The target was a Knr4/Smi1-like domain-containing protein from Oxalobacteraceae.

Target sequence: MNGQQQTFKVKKVKANMTGVTTERITELEVAIGLQLPEDVRSMYGISNGYKGPTECQLLYPADAESEILSMNRLKEEPWFPKQFHSLVLVGDDGCGNLIGFDWATGRGVLWNPSDGDSVQQSRGSVTEIWEYVIDWYKTIG

Starting minibinder sequence: MDEIQIKFFYKQAQTQSRFFLRVVKINPEGAKNALKAFIKAYEVSKGVDPNLDYSEHEEIIKKYQ

The predicted pose of the binder on its target:
């Protein structure tokens, strides 16, 4: 590769190696139809996702075929609870609970879709849900 | 039959069974809640599509319930 094209490709790859570009974050928000909360955007700014204990994805990577897009498309399913249409899903705890931020309540939530429409945990932010999941794994060993 | 729903809830049941099996090895007392959650996910999945392979789930439930 010549120097200018190689330099451009290296800079583009470097910009995506540790965090997610603001352009990509905006693309996700447009595709989902909901804004990501500020703490989730900040985490994407320093990491392409957030891996938790036992390989759970507390924040899905922002890849083109990422679970964040497919999980939020679940809102189109007839069985998806109507009260959660403003819930942006961002990750999971690796044991059947989804992690998100509900713009209708302003709360971070931990929700098990197999256990009805009620949330398992509700906190002031997604960050607090992440901390709850991490602490919970420490407790159970 | 909704393919997205079938796949999602079957995966939920699989995820919950694997989690229960990990917890029961390290914290048998704490595994009671994980077993309850697994059984619920299994029942939801079977209600969505009873024709999938649930033999592994049912073996676990028989052993631990």
């Amino acid at each position: 590769m010549n120097g200018q094209q190689q330099t451009f490709k290296v800079k583009k790859v470097k910009a995506n190696m540790t965090g997610v570009t603001t352009e990509r974050i905006t693309e996700l928000e447009v595709a989902i139809g909901l804004q990501l909360p500020e703490d989730v955007r900040s985490m994407y700014g320093i990491s392409n996702g957030y891996k938790g204990p036992t390989e759970c994805q507390l924040l899905y990577p922002a890849d083109a075929e990422s679970e964040i897009l497919s999980m939020n498309r679940l809102k189109e399913e007839p069985w998806f609870p109507k009260q959660f249409h403003s819930l942006v899903l961002v990750g999971d705890d690796g044991c059947g609970n989804l992690i998100g931020f509900d713009w209708a309540t302003g709360r971070g939530v931990l929700w098990n879709p197999s256990d009805g429409d009620s949330v398992q945990q509700s906190r002031g932010s997604v960050t607090e849900i992440w901390e709850y999941v991490i602490d919970w794994y420490k407790t159970i060993g | 039959m909704d393919e997205i729903q079938i796949k999602f809830f079957y995966k939920q049941a699989q995820t919950q069974s694997r989690f229960f099996l990990r917890v029961v090895k390290i914290n048998p007392e704490g595994a009671k809640n994980a077993l309850k959650a697994f059984i619920k996910a299994y029942e939801v999945s079977k209600g969505v599509d009873p024709n999938l392979d649930y033999s592994e789930h049912e073996e676990i439930i028989k052993k631990y319930q």

All structures and effects on binding were computed, not measured, and reflect how a structure prediction model rated the interface.

## Mutant 1: Q12D

Q12D changed a glutamine in the binder's first helix that hydrogen-bonded to the backbone of target Gly96. Predicted affinity decreased sharply relative to the starting design. The mutant could not be placed reliably on the target. Aspartate is shorter and cannot donate a hydrogen bond, so it probably could not keep that link.

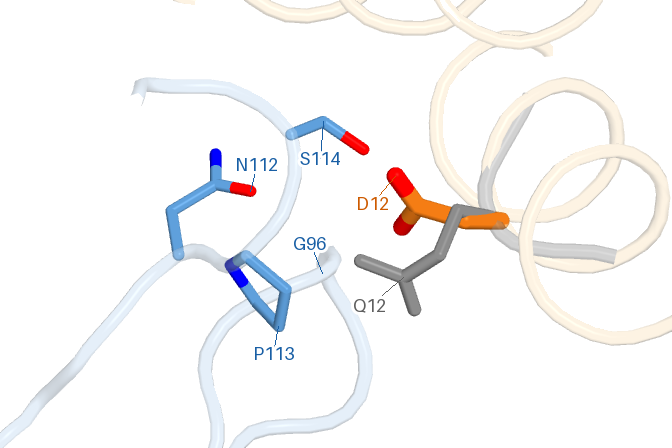
Q12D overlaid on the earlier pose, with the old side chain gray, the new one orange, and target Gly96, Asn112, Pro113 and Ser114 blue. The close-ups each come from a single predicted structure, whose polar contacts are dashed; the text counts only contacts that most of the models share.

## Mutant 2: F9Q

F9Q replaced a first-helix phenylalanine that lay against target Trp79 and Pro113. The change was predicted to be strongly deleterious. No dependable binding mode emerged. Tryptophan and proline rings both pair well with an aromatic face, which a flexible, polar glutamine presumably could not imitate.

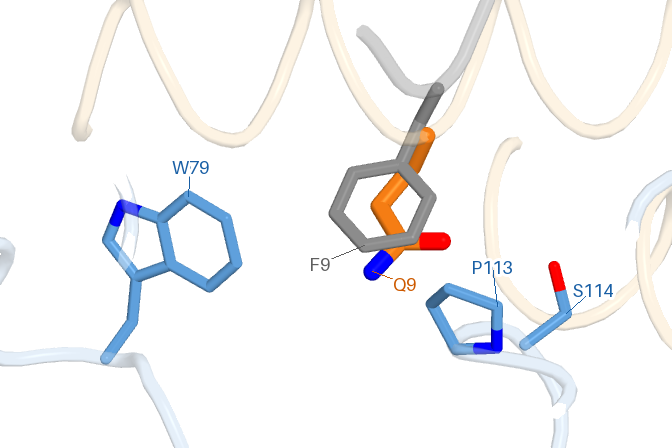
F9Q beside target Trp79, Pro113 and Ser114.

## Mutant 3: F8V and Q12L

F8V shrank a side chain that touched target Leu74, Trp79 and Pro113, while Q12L removed the amide bonded to target Gly96. This mutant was expected to be a much weaker binder. Its position on the target was uncertain. Lost nonpolar surface, the lost hydrogen bond or both could have been responsible.

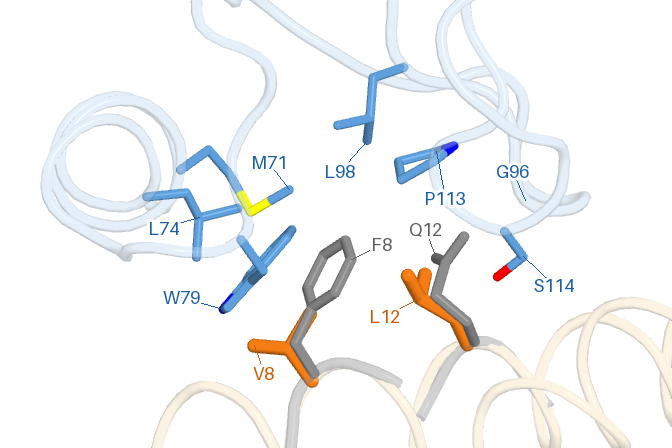
F8V and Q12L overlaid on the earlier pose, among target residues including Leu74, Trp79, Gly96 and Pro113.

## Mutant 4: F9L

F9L put leucine in place of the ring contacting target Trp79 and Pro113. It was expected to reduce affinity greatly, and no trustworthy complex was obtained. Since leucine is also nonpolar, the site seemed to need phenylalanine's size or flat shape as well as its hydrophobicity.

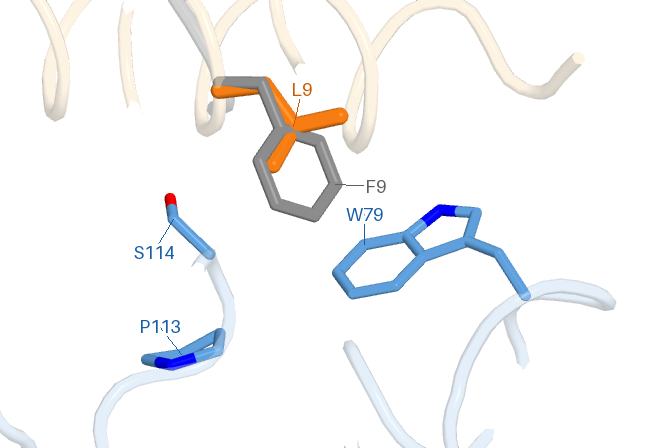
F9L overlaid on the earlier pose, with target Trp79, Pro113 and Ser114.

## Mutant 5: R22T

R22T shortened a first-helix arginine that only grazed target Thr54. The change was predicted to be neutral and was not kept. The threonine made no consistent contact with the target, suggesting that the arginine's marginal contact had contributed little.

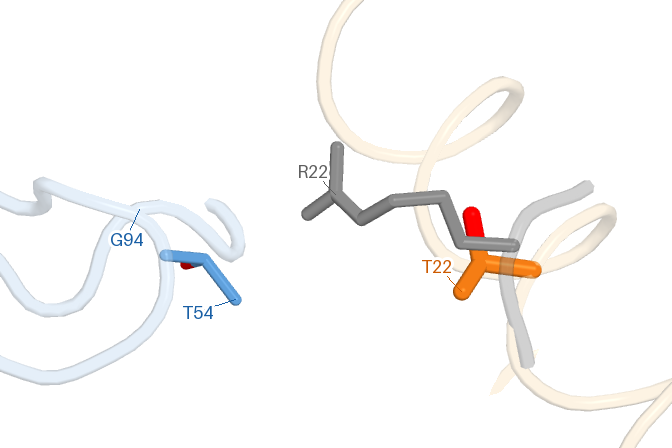
R22T with target Thr54 and Gly94.

## Mutant 6: F9I and Q12N

F9I replaced the ring resting on target Trp79 and Pro113, and Q12N shortened the side chain bonded to target Gly96. Predicted affinity decreased. The binding geometry was too uncertain to assign contacts. Isoleucine lacks an aromatic face and asparagine has less reach than glutamine, so either might have contributed.

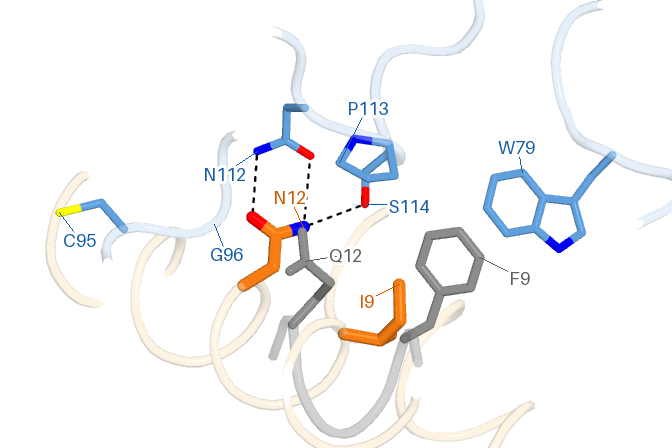
F9I and Q12N near target Trp79, Cys95, Gly96 and Pro113.

## Mutant 7: I4V

I4V trimmed a first-helix isoleucine that leaned on target Glu77. Predicted affinity was essentially unchanged, so the starting sequence remained the working design. Valine still touched target Glu77, which may have been all this position required. Elsewhere, binder Gln16 lost its hydrogen bond to the target Cys95 backbone and binder Val44 lost contact with target Ser114, at no evident net cost.

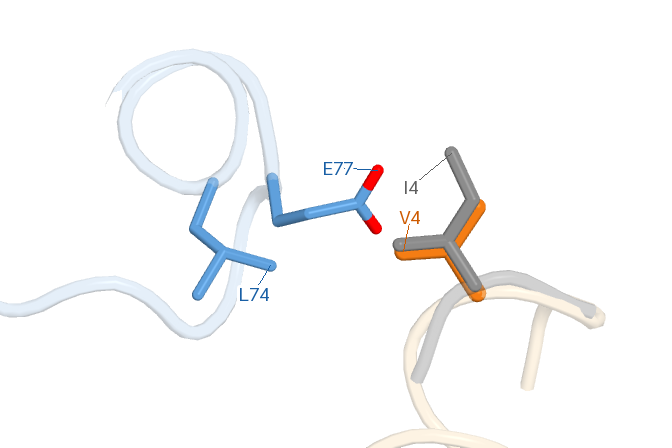
I4V next to target Leu74 and Glu77.

## Mutant 8: D2S

D2S altered the binder's N-terminal loop, where an aspartate sat close to the likewise negative target Glu77. The change was predicted to be beneficial and entered the working design. Serine hydrogen-bonded to that glutamate. The gain likely came from trading charge repulsion for a small, neutral hydrogen-bond donor.

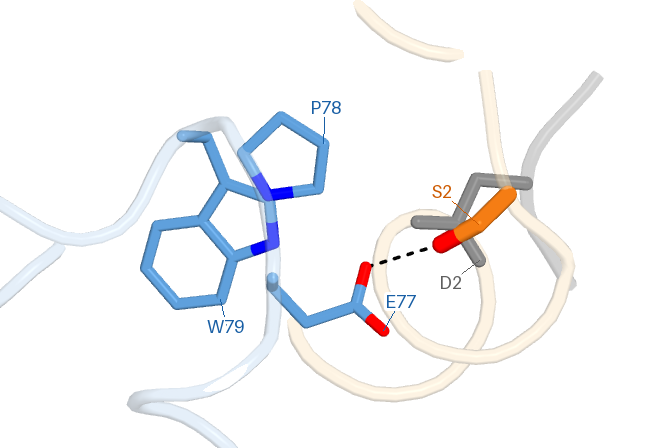
D2S with target Glu77, Pro78 and Trp79.

## Mutant 9: Q5I

Q5I replaced a first-helix glutamine lying against target Trp79. The mutant was expected to be a far weaker binder than the working design, which now carried D2S. Isoleucine touched target Leu74, Trp79 and Pro113, but the binder sat differently on the target. Those contacts alone did not explain the loss, though the branched side chain may have been a poor fit for the original arrangement.

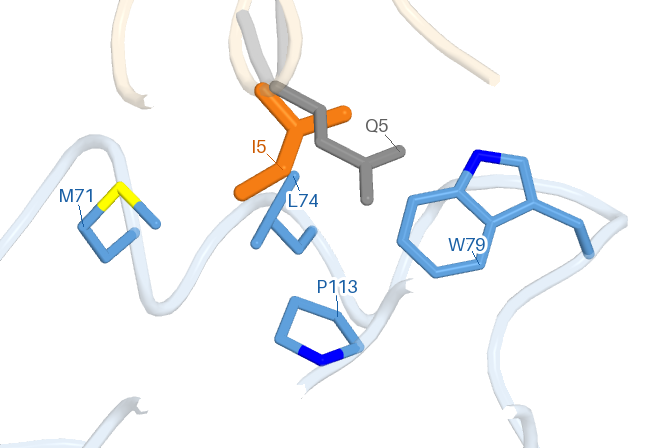
Q5I with the old binder overlaid on the new pose, near target Met71, Leu74, Trp79 and Pro113.

## Mutant 10: N27L and K40V

N27L removed a loop asparagine that hydrogen-bonded to the backbone of target Ile140. K40V replaced a second-helix lysine that brushed target Ser114 and Asp115. Together they were predicted to be highly deleterious, and the complex was poorly defined. Leucine's inability to form the side-chain hydrogen bond was one plausible cause, and valine's low helix propensity another.

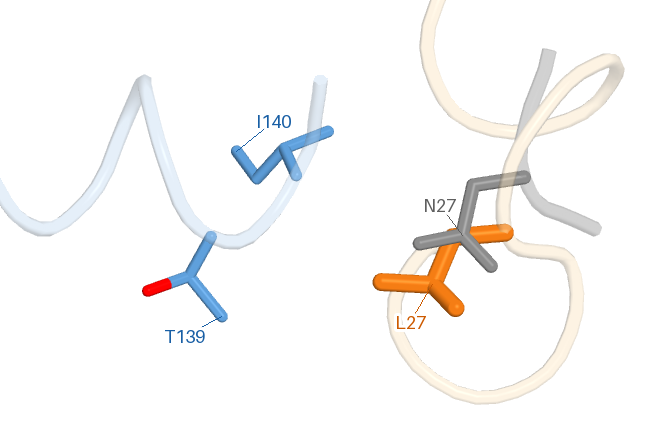
N27L beside target Thr139 and Ile140.

## Mutant 11: F9H

F9H exchanged the phenyl ring on target Trp79 and Pro113 for an imidazole. Predicted affinity decreased steeply, and the binder found no convincing placement. Histidine is aromatic but smaller and more polar. Taken with the glutamine and leucine results, this suggested a need for a ring that was also hydrophobic.

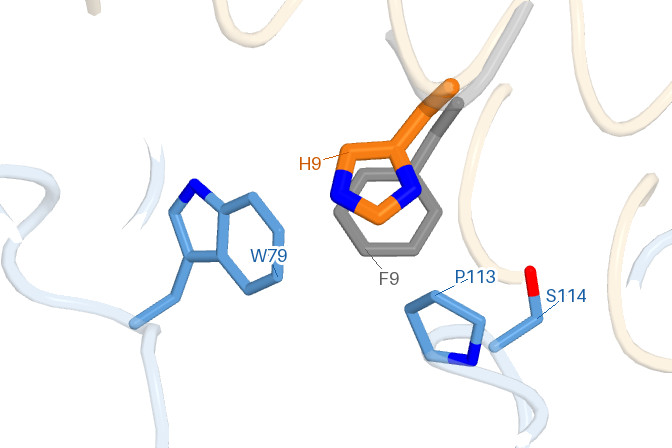
F9H with target Trp79, Pro113 and Ser114.

## Mutant 12: I4Y and V44H

I4Y enlarged the residue touching target Glu77, and V44H replaced a second-helix valine resting on target Ser114. The pair was expected to reduce affinity substantially. No reliable contacts could be assigned. Either ring may have crowded a site suited to a compact side chain, but neither was tested alone.

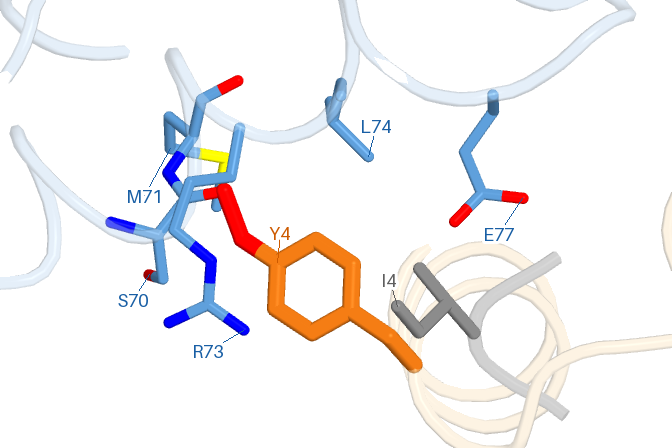
I4Y near target Ser70, Met71, Arg73, Leu74 and Glu77.

## Mutant 13: Q12R and G30A

Q12R lengthened the side chain bonded to target Gly96, and G30A added a methyl group at a second-helix position with no persistent target contact. Predicted affinity increased, and both changes joined D2S in the working design.

Binder Arg12 kept the backbone bond, added hydrogen bonds to target Asn112 and Ser114, and lay against target Pro113. Binder Ala30 met target Ile140. Binder Phe8 also gained contact with target Leu98, and binder Lys40 settled against target Ser114. Arginine's reach and donor groups probably suited this polar loop surface, while alanine could have both filled space and steadied its helix. Their contributions could not be separated.

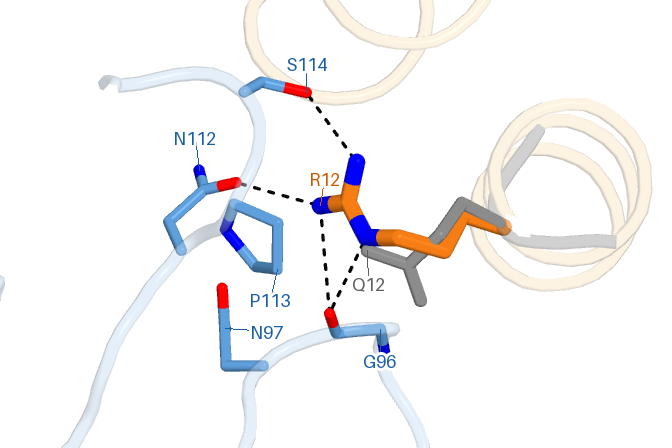
Q12R among target Gly96, Asn97, Asn112, Pro113 and Ser114.

## Mutant 14: R12Y and I26M

R12Y replaced the arginine engaging target Gly96, Asn112, Pro113 and Ser114. I26M changed a residue at the end of the first helix that lightly touched target Ile140 and Gly141. The result was expected to be a much weaker binder, and its orientation was unresolved. A rigid tyrosine probably could not reproduce arginine's hydrogen bonds, although methionine may also have played a part.

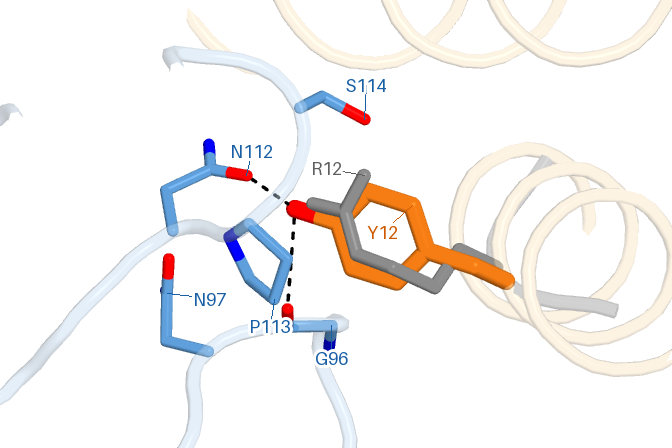
R12Y with target Gly96, Asn97, Asn112, Pro113 and Ser114.

## Mutant 15: I26L and A30R

I26L reshaped the side chain skimming target Ile140 and Gly141, while A30R replaced the alanine set against target Ile140. The combination was predicted to be severely deleterious. It gave no credible bound arrangement. A long, charged arginine may not have fitted where a methyl group had met a nonpolar surface, but an effect of the leucine could not be excluded.

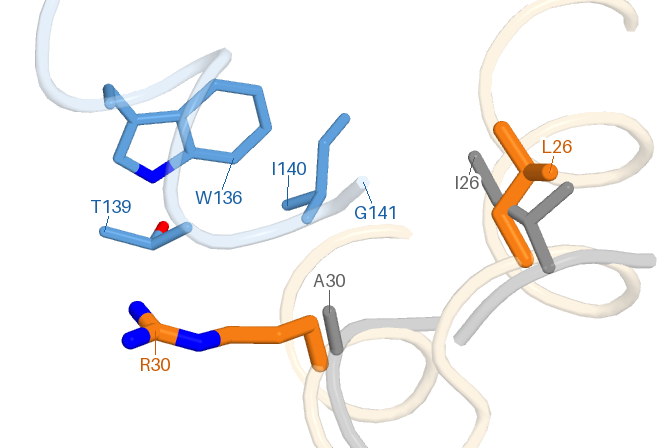
I26L and A30R overlaid on the earlier pose, with target Trp136, Thr139, Ile140 and Gly141.

## Mutant 16: Q16R

Q16R replaced a first-helix glutamine that touched target Cys95 and hydrogen-bonded to its backbone. The change was expected to enhance affinity greatly and was kept.

Binder Arg16 preserved both interactions, extended along target Gly96 and hydrogen-bonded to target Asn97 and Asn112. Meanwhile, binder Arg12 gave up its bonds to target Gly96 and Asn112 and its contact with target Pro113. An arginine at position 16 appeared well placed to bridge these two target loops, which likely outweighed those losses.

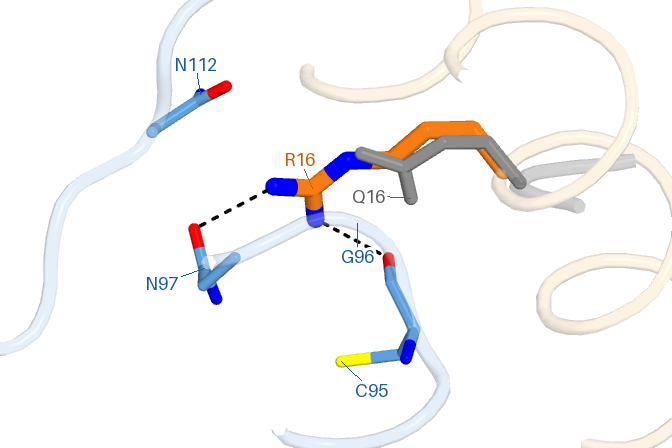
Q16R with target Cys95, Gly96, Asn97 and Asn112.

## Final design

The best design overall carried D2S, Q12R, Q16R and G30A, and was expected to be a far stronger binder than the starting sequence. Its interface was predicted with confidence.

Final sequence: MSEIQIKFFYKRAQTRSRFFLRVVKINPEAAKNALKAFIKAYEVSKGVDPNLDYSEHEEIIKKYQ

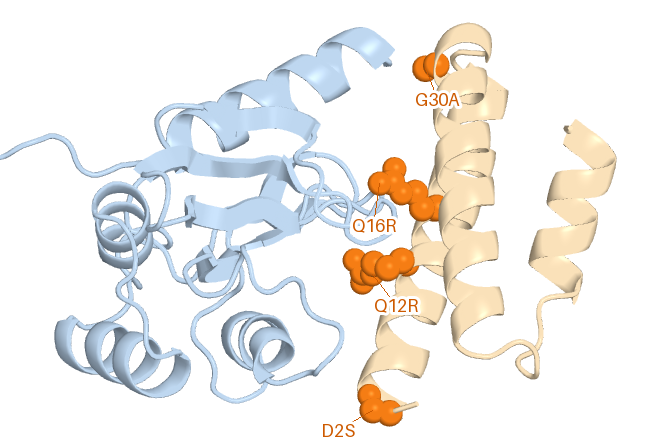
The whole final complex, with the target pale blue, the binder pale orange and side chains that differ from the start as orange spheres.

## What the predictions favored

The predictions favored hydrophobic aromatic rings along the binder's first helix. Binder Phe8 and Phe9 shared target Trp79 and Pro113, with the former also reaching target Met71, Leu74 and Leu98. Every mutant that replaced either had lower predicted affinity, although position 8 was changed only in a pair. Binder Phe19, never varied, covered target Cys95, Trp136 and Ile140.

Around these rings, hydrogen-bond donors were preferred. The clearest cases were arginine at binder position 16, spanning target Cys95, Asn97 and Asn112, and serine at position 2, facing target Glu77. Support for binder Arg12, Asn27 and the small Ala30 came only from paired changes. Position 4 tolerated valine, and position 22 threonine.

The predictions disfavored aspartate at binder positions 2 and 12, isoleucine in place of glutamine at 5, and aliphatic or polar substitutes at 9. With less certainty, they also argued against leucine or tyrosine at 12, leucine at 27, and bulky side chains at 4, 30 and 44.